Interviewer: The target is a DUF411 domain-containing protein from Pseudoalteromonas.

Target sequence: MITGRLQWIAHLSENNIQTKAINVNDMGTIKSQYQIKPNMRSCHTAVSADGFVFEGHVPAKHIKQFLAEQHPEKTIGLSVPAMPAGTPGMEMGDRFYKYNIEMLTHDLQQNTYKHISKYAEQF

Starting binder: SPDELYVYGSRRASRGQIREIRAFLRDLRRDLRRVTSPRGRRAIRILIAVVERELAALEREAAQ

Predicted complex (target, then binder):
Amino acid sequence: MITGRLQWIAHLSENNIQTKAINVNDMGTIKSQYQIKPNMRSCHTAVSADGFVFEGHVPAKHIKQFLAEQHPEKTIGLSVPAMPAGTPGMEMGDRFYKYNIEMLTHDLQQNTYKHISKYAEQF
Amino acid sequence: SPDELYVYGSRRASRGQIREIRAFLRDLRRDLRRVTSPRGRRAIRILIAVVERELAALEREAAQ
């Protein structure tokens, strides 16, 4: 949904992360190009200047933490698969579902970067 | 810049999508008139600016 993406962009801006929109006809091609496995996909895909991927409603806090770290060459980025209610840009009343921020890598391994059990942990 | 993200999203907004975005923007402006907390007002102003920028881009594309 376009409004969820716009709300996520505002969350990034509040946290001093600027964005530039790139609108494409075929998001599937973009996600395949960045080697994002289908089970790790969301509606939008963000990419840093260094080429790290942030798939979906990843909290700005964790984007900043990830970008301040050193990562092996196999690392693609982070994903919050789907659109869990309560993630930044998906706030729906008081609903919050705990979720994992997943590490994206070129290999077949799936590693959790951070488990988010409470709404406040995202800020 | 190093602090900037490129955000890929679906293109080819229809007239229906533009109308929905305009409706959302009207709701945000209404909310800004009703919310009194400084933090809440700042958040709504930021969101309005984001939505206005994206709407203008979509409207320019639709006019081509």
């Amino acid at each position: 949904m376009i409004t969820g993406r716009l709300q996520w962009i505002a969350h990034l801006s509040e946290n001093n992360i600027q964005t530039k929109a790139i609108n494409v006809n075929d998001m599937g091609t973009i996600k395949s190009q960045y080697q994002i496995k289908p089970n790790m996909r969301s509606c939008h895909t963000a990419v840093s200047a260094d080429g790290f991927v942030f798939e979906g409603h990843v909290p700005a806090k964790h984007i900043k933490q990830f970008l301040a770290e050193q990562h092996p060459e196999k690392t693609i980025g982070l994903s919050v698969p789907a659109m869990p209610a309560g993630t930044p840009g998906m706030e729906m009343g008081d609903r919050f579902y705990k979720y994992n921020i997943e590490m994206l890598t070129h290999d077949l391994q799936q590693n959790t970067y951070k488990h988010i059990s409470k709404y406040a942990e995202q800020f | 810049s190093p602090d900037e993200l490129y955000v890929y999203g679906s293109r080819r907004a229809s007239r229906g999508q533009i109308r929905e975005i305009r409706a959302f923007l009207r709701d945000l402006r209404r909310d800004l008139r009703r919310v009194t907390s400084p933090r809440g007002r700042r958040a709504i102003r930021i969101l309005i600016a984001v939505v206005e920028r994206e709407l203008a881009a979509l409207e320019r594309e639709a006019a081509q």

Designer: All structures and outcomes here are model predictions, so experiments might show something different.

Interviewer: Should R53W be considered a predicted downgrade from the starting binder?

Designer: No, essentially a lateral move. Position 53, in the binder's second helix, makes no lasting target contact as arginine or tryptophan, which probably explains the indifference. The starting binder remains the current lead.

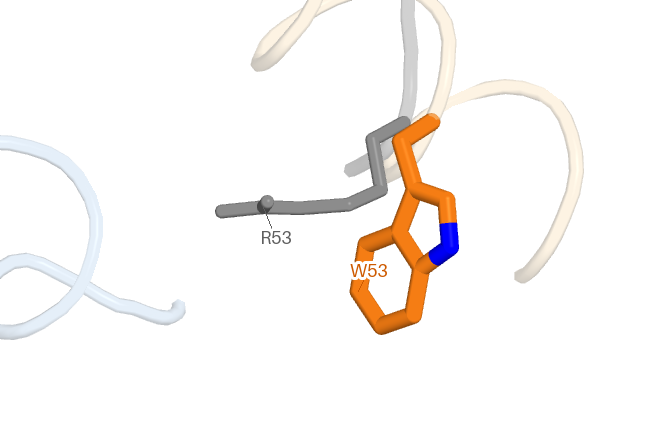
R53W, with the old binder overlaid on the new pose, has no target residue close enough to draw (close-ups show old side chains in gray, new in orange and the target in blue). Throughout, dashed lines are the polar contacts of just the one model drawn; the text counts only contacts that most of the models share.

Interviewer: Is the variant with V7A, I21V and I46L predicted to bind more tightly or more loosely?

Designer: Neither, so the current lead stays. Its Val7, in the binder's strand, lies against target Arg5, Trp8 and Thr19. In its helices, Ile21 grazes target Ile2, and Ile46 meets target Ala10 and Glu14. The variant's pose is too uncertain to say what the replacements touch.

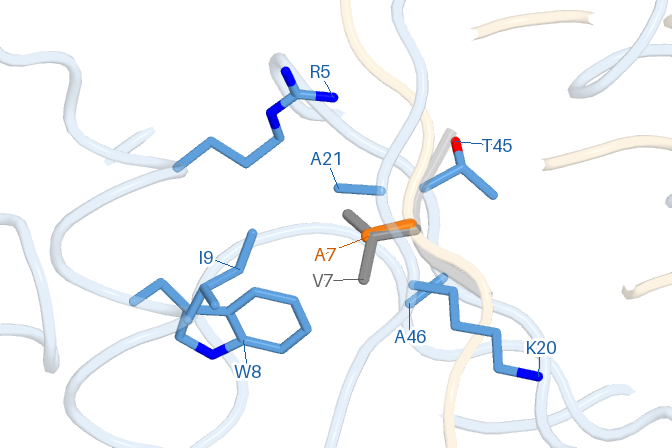
V7A is shown with target residues including Arg5, Trp8 and Ala21.

Interviewer: Do L5M, A43G and R53V together make the binder stickier in the model?

Designer: No, about equally sticky, and none is kept. In the strand, Met5 retains leucine's contacts with target Ile17, Ser48 and Phe54, trading Ala46 for Val47. In the second helix, Ala43 only brushes target Glu14, whereas the Gly43 backbone hydrogen-bonds to target Tyr34. Position 53 still has no steady partner.

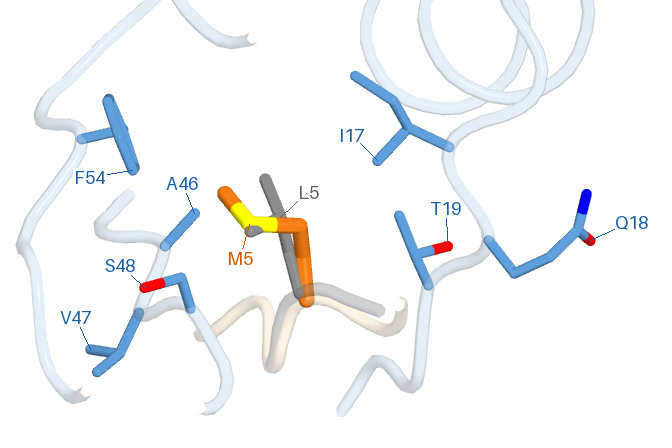
L5M is shown with target residues including Ile17, Val47 and Phe54.

Interviewer: Is the combination of E4D, I46L and R53W a predicted downgrade?

Designer: No, it comes out about level, leaving the current lead in place. The shorter Asp4 stays against target Gln18 and adds a hydrogen bond to its backbone. Position 46 moves from target Ala10 and Glu14 to Tyr34, suggesting that the helix sits differently, while Trp53 finds no regular contact.

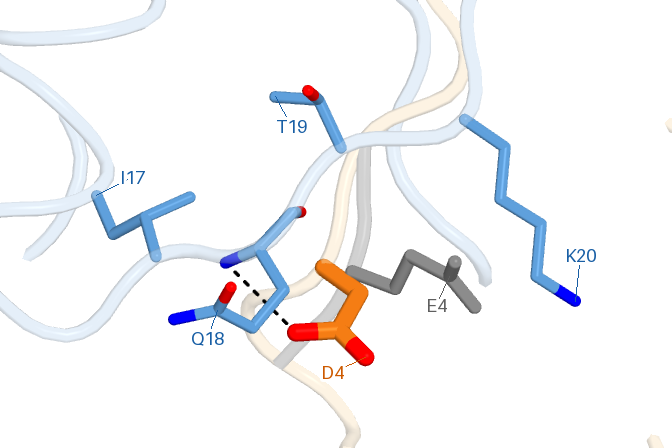
E4D is shown with target Ile17, Gln18, Thr19 and Lys20.

Interviewer: Is G9F expected to tighten or loosen binding?

Designer: To tighten it greatly, and this variant becomes the current lead. Gly9, in the strand, offers only backbone hydrogen bonds to target Ile22 and Val24. Phe9 keeps them and sets its ring against target Arg5, Ile9, Ala21 and His44. It probably fills space that glycine leaves empty, burying nonpolar surface without disturbing the strand pairing.

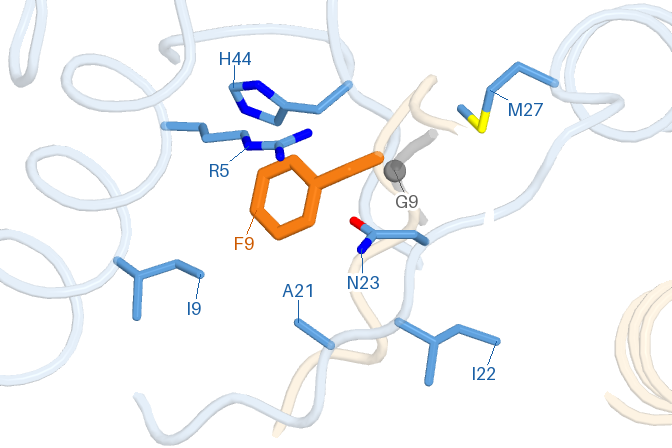
G9F is shown with target residues including Arg5, Ile9, Ala21 and His44.

Interviewer: Does D3L make the binder stickier in the prediction?

Designer: Yes, stickier, and it joins the current lead. Asp3, in the loop before the strand, contributes a backbone hydrogen bond to target Gln18. Leu3 preserves that and reaches target Ile17 and Leu67. Such a hydrophobic patch plausibly suits leucine better than a charged group that prefers water.

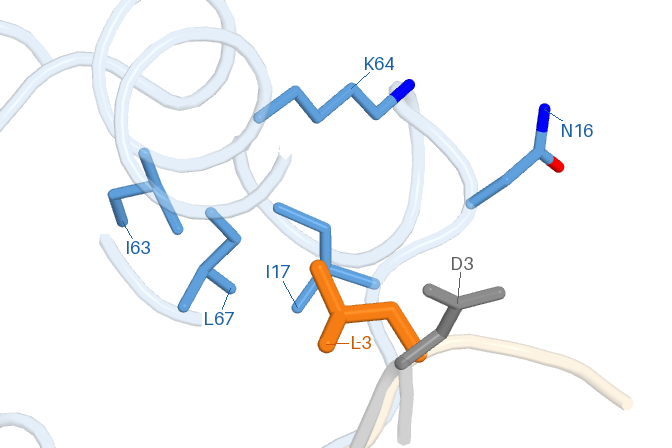
D3L is shown with target residues including Ile17 and Leu67.

Interviewer: Should G40A count as a predicted downgrade?

Designer: Yes, a large one, so Gly40 stays. In the second helix, this glycine makes a backbone hydrogen bond with target Asp50. Alanine rests against Asp50 but loses the bond. In this pose, the added methyl may prevent the backbones from approaching closely.

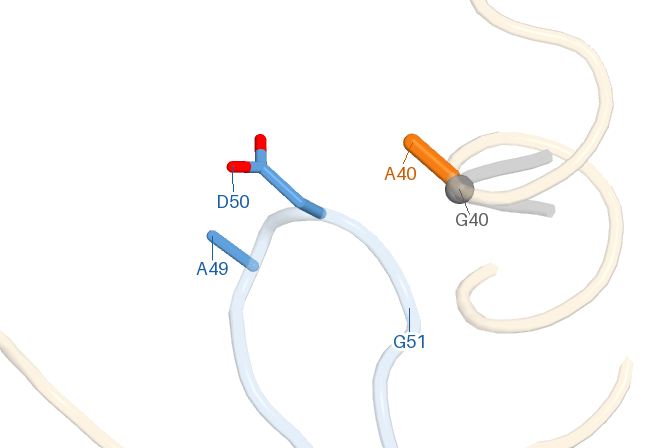
G40A is shown with target Ala49, Asp50 and Gly51.

Interviewer: With Y6M, V7D and R11L, is predicted binding tighter or looser?

Designer: Looser, and the replacements are dropped. In the strand, Met6 loses tyrosine's contacts with target Lys20 and Ile22. Asp7 gives up valine's packing against target Trp8 and Thr19, gaining a salt bridge to Arg5 and a hydrogen bond to His44. In the following loop, Leu11 swaps arginine's hydrogen bond to target Asn23 for packing against Ile2 and Asn23. Burying the aspartate's charge could be costly, but no single replacement can be blamed.

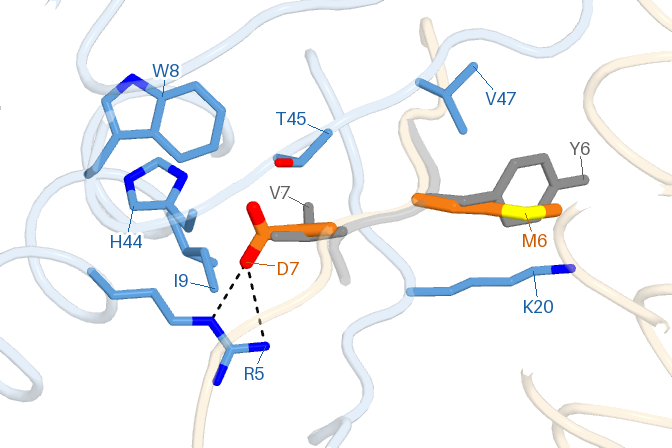
V7D and Y6M are shown with target residues including Arg5, Trp8, Lys20 and His44.

Interviewer: Is the S10P variant modelled as stickier?

Designer: No, far less sticky, so it is set aside. Ser10, at the strand's end, only skims target Arg5, Val24, Asn25 and Met27. Proline settles against target Met27 and Cys43, but binder Tyr8 loses contact with target Ile22. Proline restricts the backbone, and the neighboring residues may accommodate that poorly here.

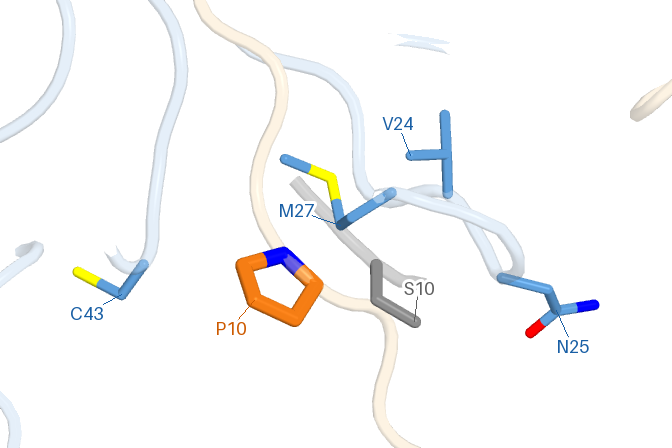
S10P is shown with target Val24, Asn25, Met27 and Cys43.

Interviewer: Would F9R be a downgrade, according to the model?

Designer: No, it is about even, and Phe9 stays. Arg9 keeps the backbone bonds and the contact with target Ala21, loses the packing against Arg5, and hydrogen-bonds to Asn23. Its long hydrocarbon stem and polar tip may together compensate for the ring.

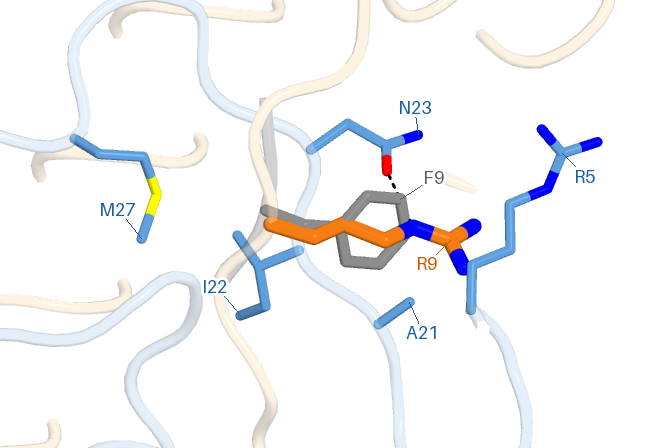
F9R is shown with target residues including Arg5, Ala21 and Asn23.

Interviewer: Is F9Y predicted to bind more tightly or more loosely?

Designer: Much more loosely, so it is not kept. Tyr9 still touches target Arg5 and Ala21 and adds Ile22 and Asn23. However, binder Tyr8 loses its packing with target Ile22 and Thr45, and binder Arg11 loses its backbone bond to target Val24. Since arginine is tolerated, polarity alone is an unlikely cause. A hydroxyl on a rigid ring may force the strand to adjust where a flexible chain can bend.

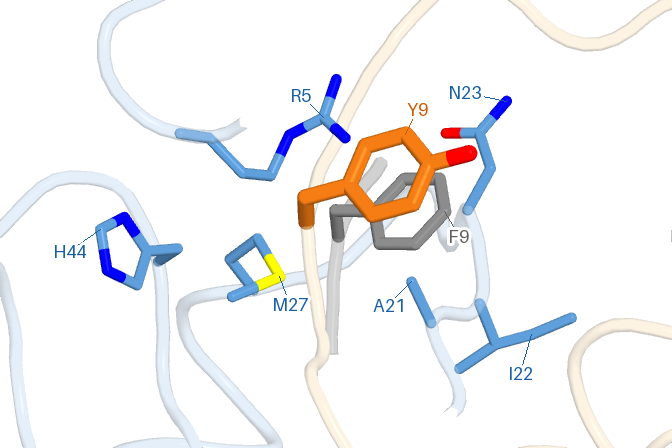
F9Y is shown with target residues including Arg5, Ala21, Ile22 and Asn23.

Interviewer: Does A43G on its own make the binder stickier in the model?

Designer: No, less sticky, and Ala43 stays. The alanine lightly touches target Tyr34, Val47 and Gly51, while glycine gains a backbone hydrogen bond to Tyr34. The contacts don't explain the loss. Glycine tends to destabilize helices, though the earlier variant containing it holds level, so any cost seems to depend on context.

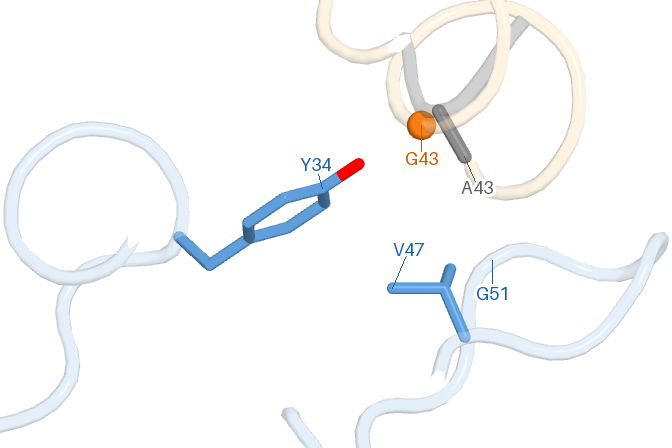
A43G is shown with target Tyr34, Val47 and Gly51.

Interviewer: Is L5N a predicted downgrade?

Designer: Yes, a severe one, and it is discarded. Leu5 nestles among target Ile17, Ala46, Ser48 and Phe54. Asparagine keeps the backbone bonds to target Gln18 and Lys20 but loses all that packing. Methionine is tolerated in an earlier combination, so this site appears to need a nonpolar side chain.

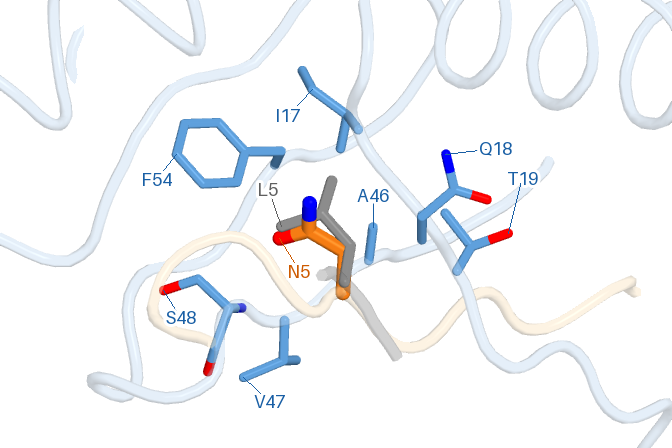
L5N is shown with target residues including Ile17, Ala46 and Phe54.

Interviewer: Should we expect tighter or looser binding from A43N?

Designer: Far looser, so the current lead is unchanged. In place of alanine's light contacts, Asn43 hydrogen-bonds to target Tyr34 and the Ser48 backbone and presses against Gly51. Those bonds may not repay the cost of stripping water from an amide in a narrow space. Asparagine, like glycine, also favors helices less than alanine does.

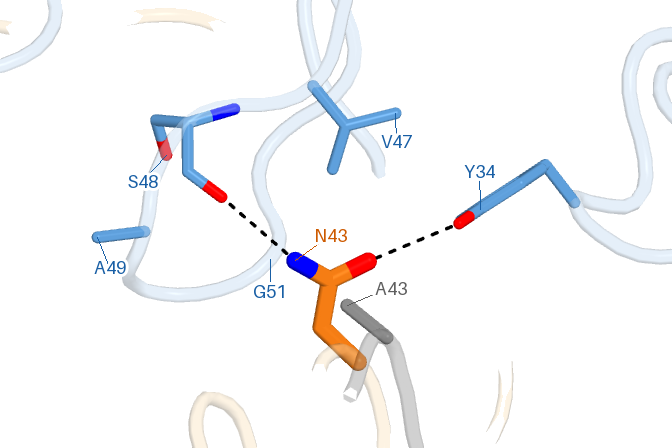
A43N is shown with target residues including Tyr34, Ser48 and Gly51.

Interviewer: Is E4R predicted to make the binder stickier?

Designer: Yes, and it is carried forward. Glu4, at the strand's start, lies against target Gln18. Arg4 has only glancing contact with target Gln18, Val47, Ser48 and Ala49, while binder Pro2 now rests on Gln18. These small shifts offer no clear explanation for the gain.

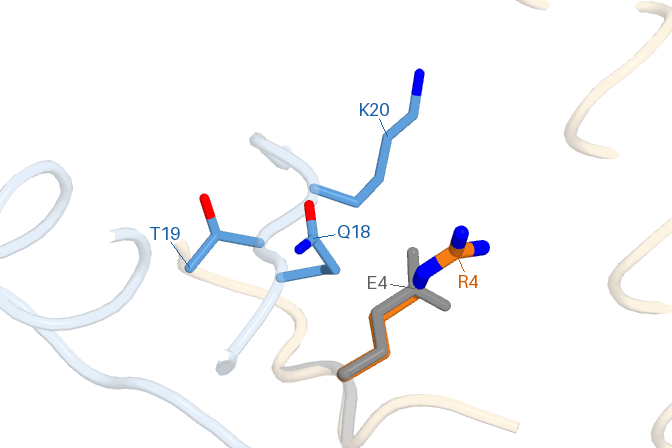
E4R is shown with target Gln18, Thr19 and Lys20.

Interviewer: Does the model rate Y8L a downgrade?

Designer: No, a sideways step, so the current lead stands. Tyr8, in the strand, contacts target Ile22, Val24, Met27, Ile30, Tyr34 and Thr45, and hydrogen-bonds to Tyr34. Leucine loses Tyr34 and the packing with Thr45, but keeps the rest, including the backbone bond to Thr45. Covering the hydrophobic cluster seems to matter more than the hydroxyl.

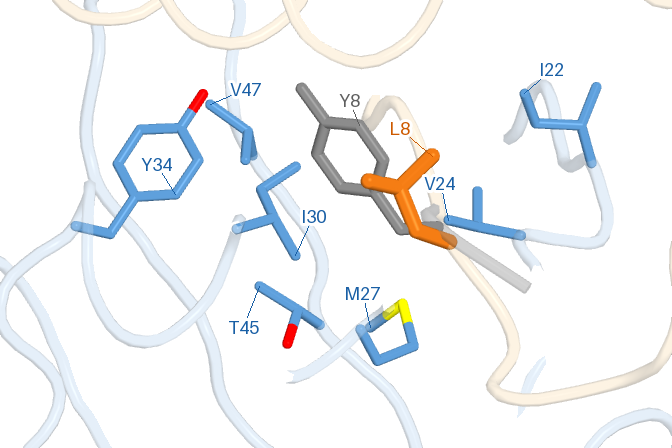
Y8L is shown with target residues including Ile22, Met27, Ile30 and Tyr34.

Interviewer: With Y8L, S10P and G16S together, is predicted binding tighter or looser?

Designer: Tighter, and all three enter the current lead. Leu8 again covers the hydrophobic cluster and gives up target Tyr34. Pro10 turns serine's faint contacts into packing against target Arg5, Met27, Cys43 and His44. Position 16, in the first helix, has no steady target contact before or after.

Alone, Y8L is neutral and S10P strongly unfavorable, so the effects are not additive. The smaller leucine may give the strand room to accommodate proline, but a contribution from Ser16 cannot be excluded.

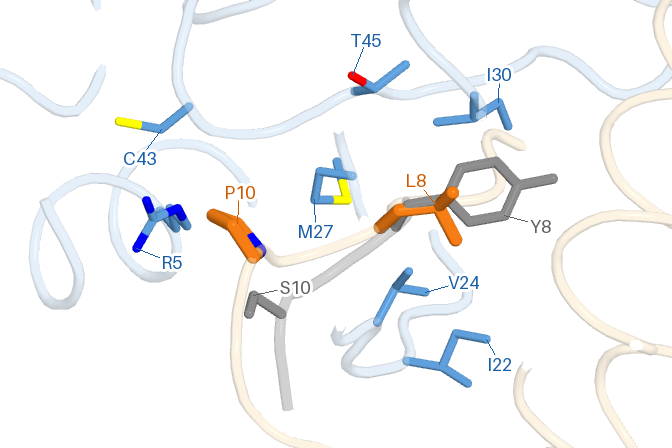
Y8L and S10P are shown with target residues including Arg5, Ile22, Met27 and Cys43.

Interviewer: On this background, does G40A make the binder stickier in the model?

Designer: No, about equally sticky, and it is not adopted. Gly40 now merely brushes target Asp50 and Gly51, and alanine again rests against Asp50. With no backbone bond at this position left to lose, the methyl presumably costs much less than before.

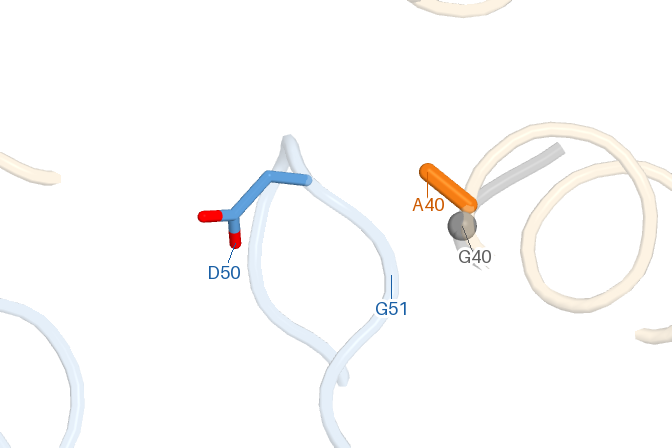
G40A is shown with target Asp50 and Gly51.

Interviewer: Should R12H be considered a predicted downgrade?

Designer: Yes, a downgrade, so Arg12 stays. In the loop after the strand, arginine grazes target Asn23 and Asn25, and histidine is similarly marginal near Ile2, Arg5 and Asn23. Elsewhere, binder Arg4 loses its backbone bond to target Ala49, and binder Pro10 loses target His44. The effect may be indirect, as the contacts at position 12 reveal little.

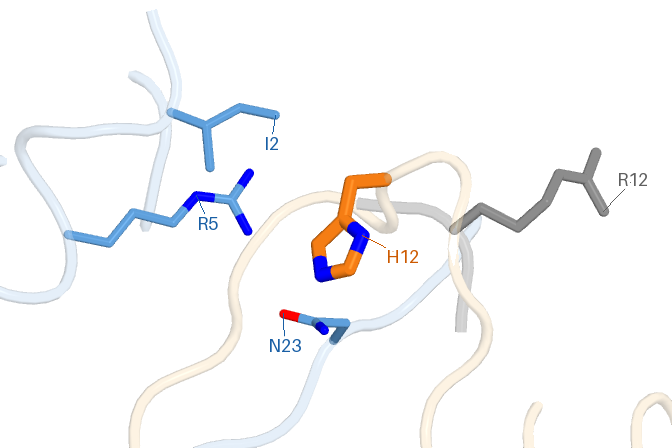
R12H is shown with target Ile2, Arg5 and Asn23, with the old binder overlaid on the new pose.

Interviewer: Which design is best overall?

Designer: The one carrying D3L, E4R, Y8L, G9F, S10P and G16S. It is predicted to bind far better than the start, with a confidently modelled interface.

Final sequence: SPLRLYVLFPRRASRSQIREIRAFLRDLRRDLRRVTSPRGRRAIRILIAVVERELAALEREAAQ

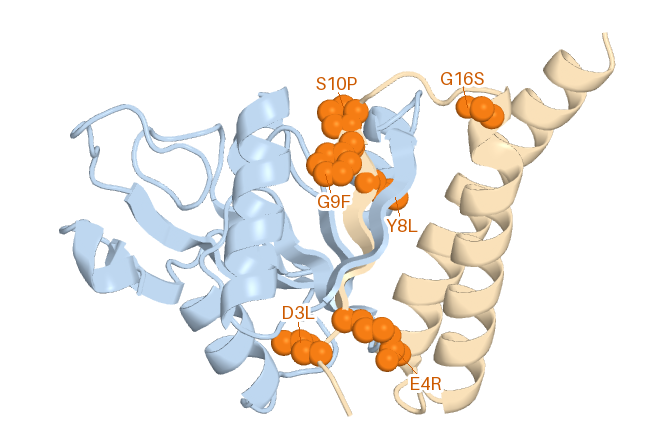
The final complex shows the target in pale blue and the binder in pale orange, with side chains that differ from the start as orange spheres.

Interviewer: What does this target want from a binder?

Designer: The predictions favor a strand whose backbone pairs with target Gln18, Lys20, Ile22 and Val24 on one side and Thr45, Val47 and Ala49 on the other, with mostly nonpolar side chains filling the adjacent hollows.

They favor leucine at binder position 3 for target Ile17 and Leu67, leucine at 5 for Ile17 and Phe54, and leucine or tyrosine at 8 for Ile22, Val24, Met27 and Ile30. Position 9 does well with phenylalanine near target Arg5, Ala21 and His44, and arginine does about as well. Arginine is also preferred at 4 and 12, for less clear reasons, and Tyr6 and Val7 look worth retaining. Proline at 10 is favored only alongside Leu8 and Ser16.

The binder's second helix covers target Ile30, Tyr34 and Gly51. There the predictions favor alanine at 43, and glycine at 40 when its backbone bonds to target Asp50. They disfavor asparagine at 5 or 43, tyrosine at 9, and glycine as a lone replacement at 43. An added hydrogen bond does not reliably improve predicted binding, and a replacement's value can change with the rest of the binder.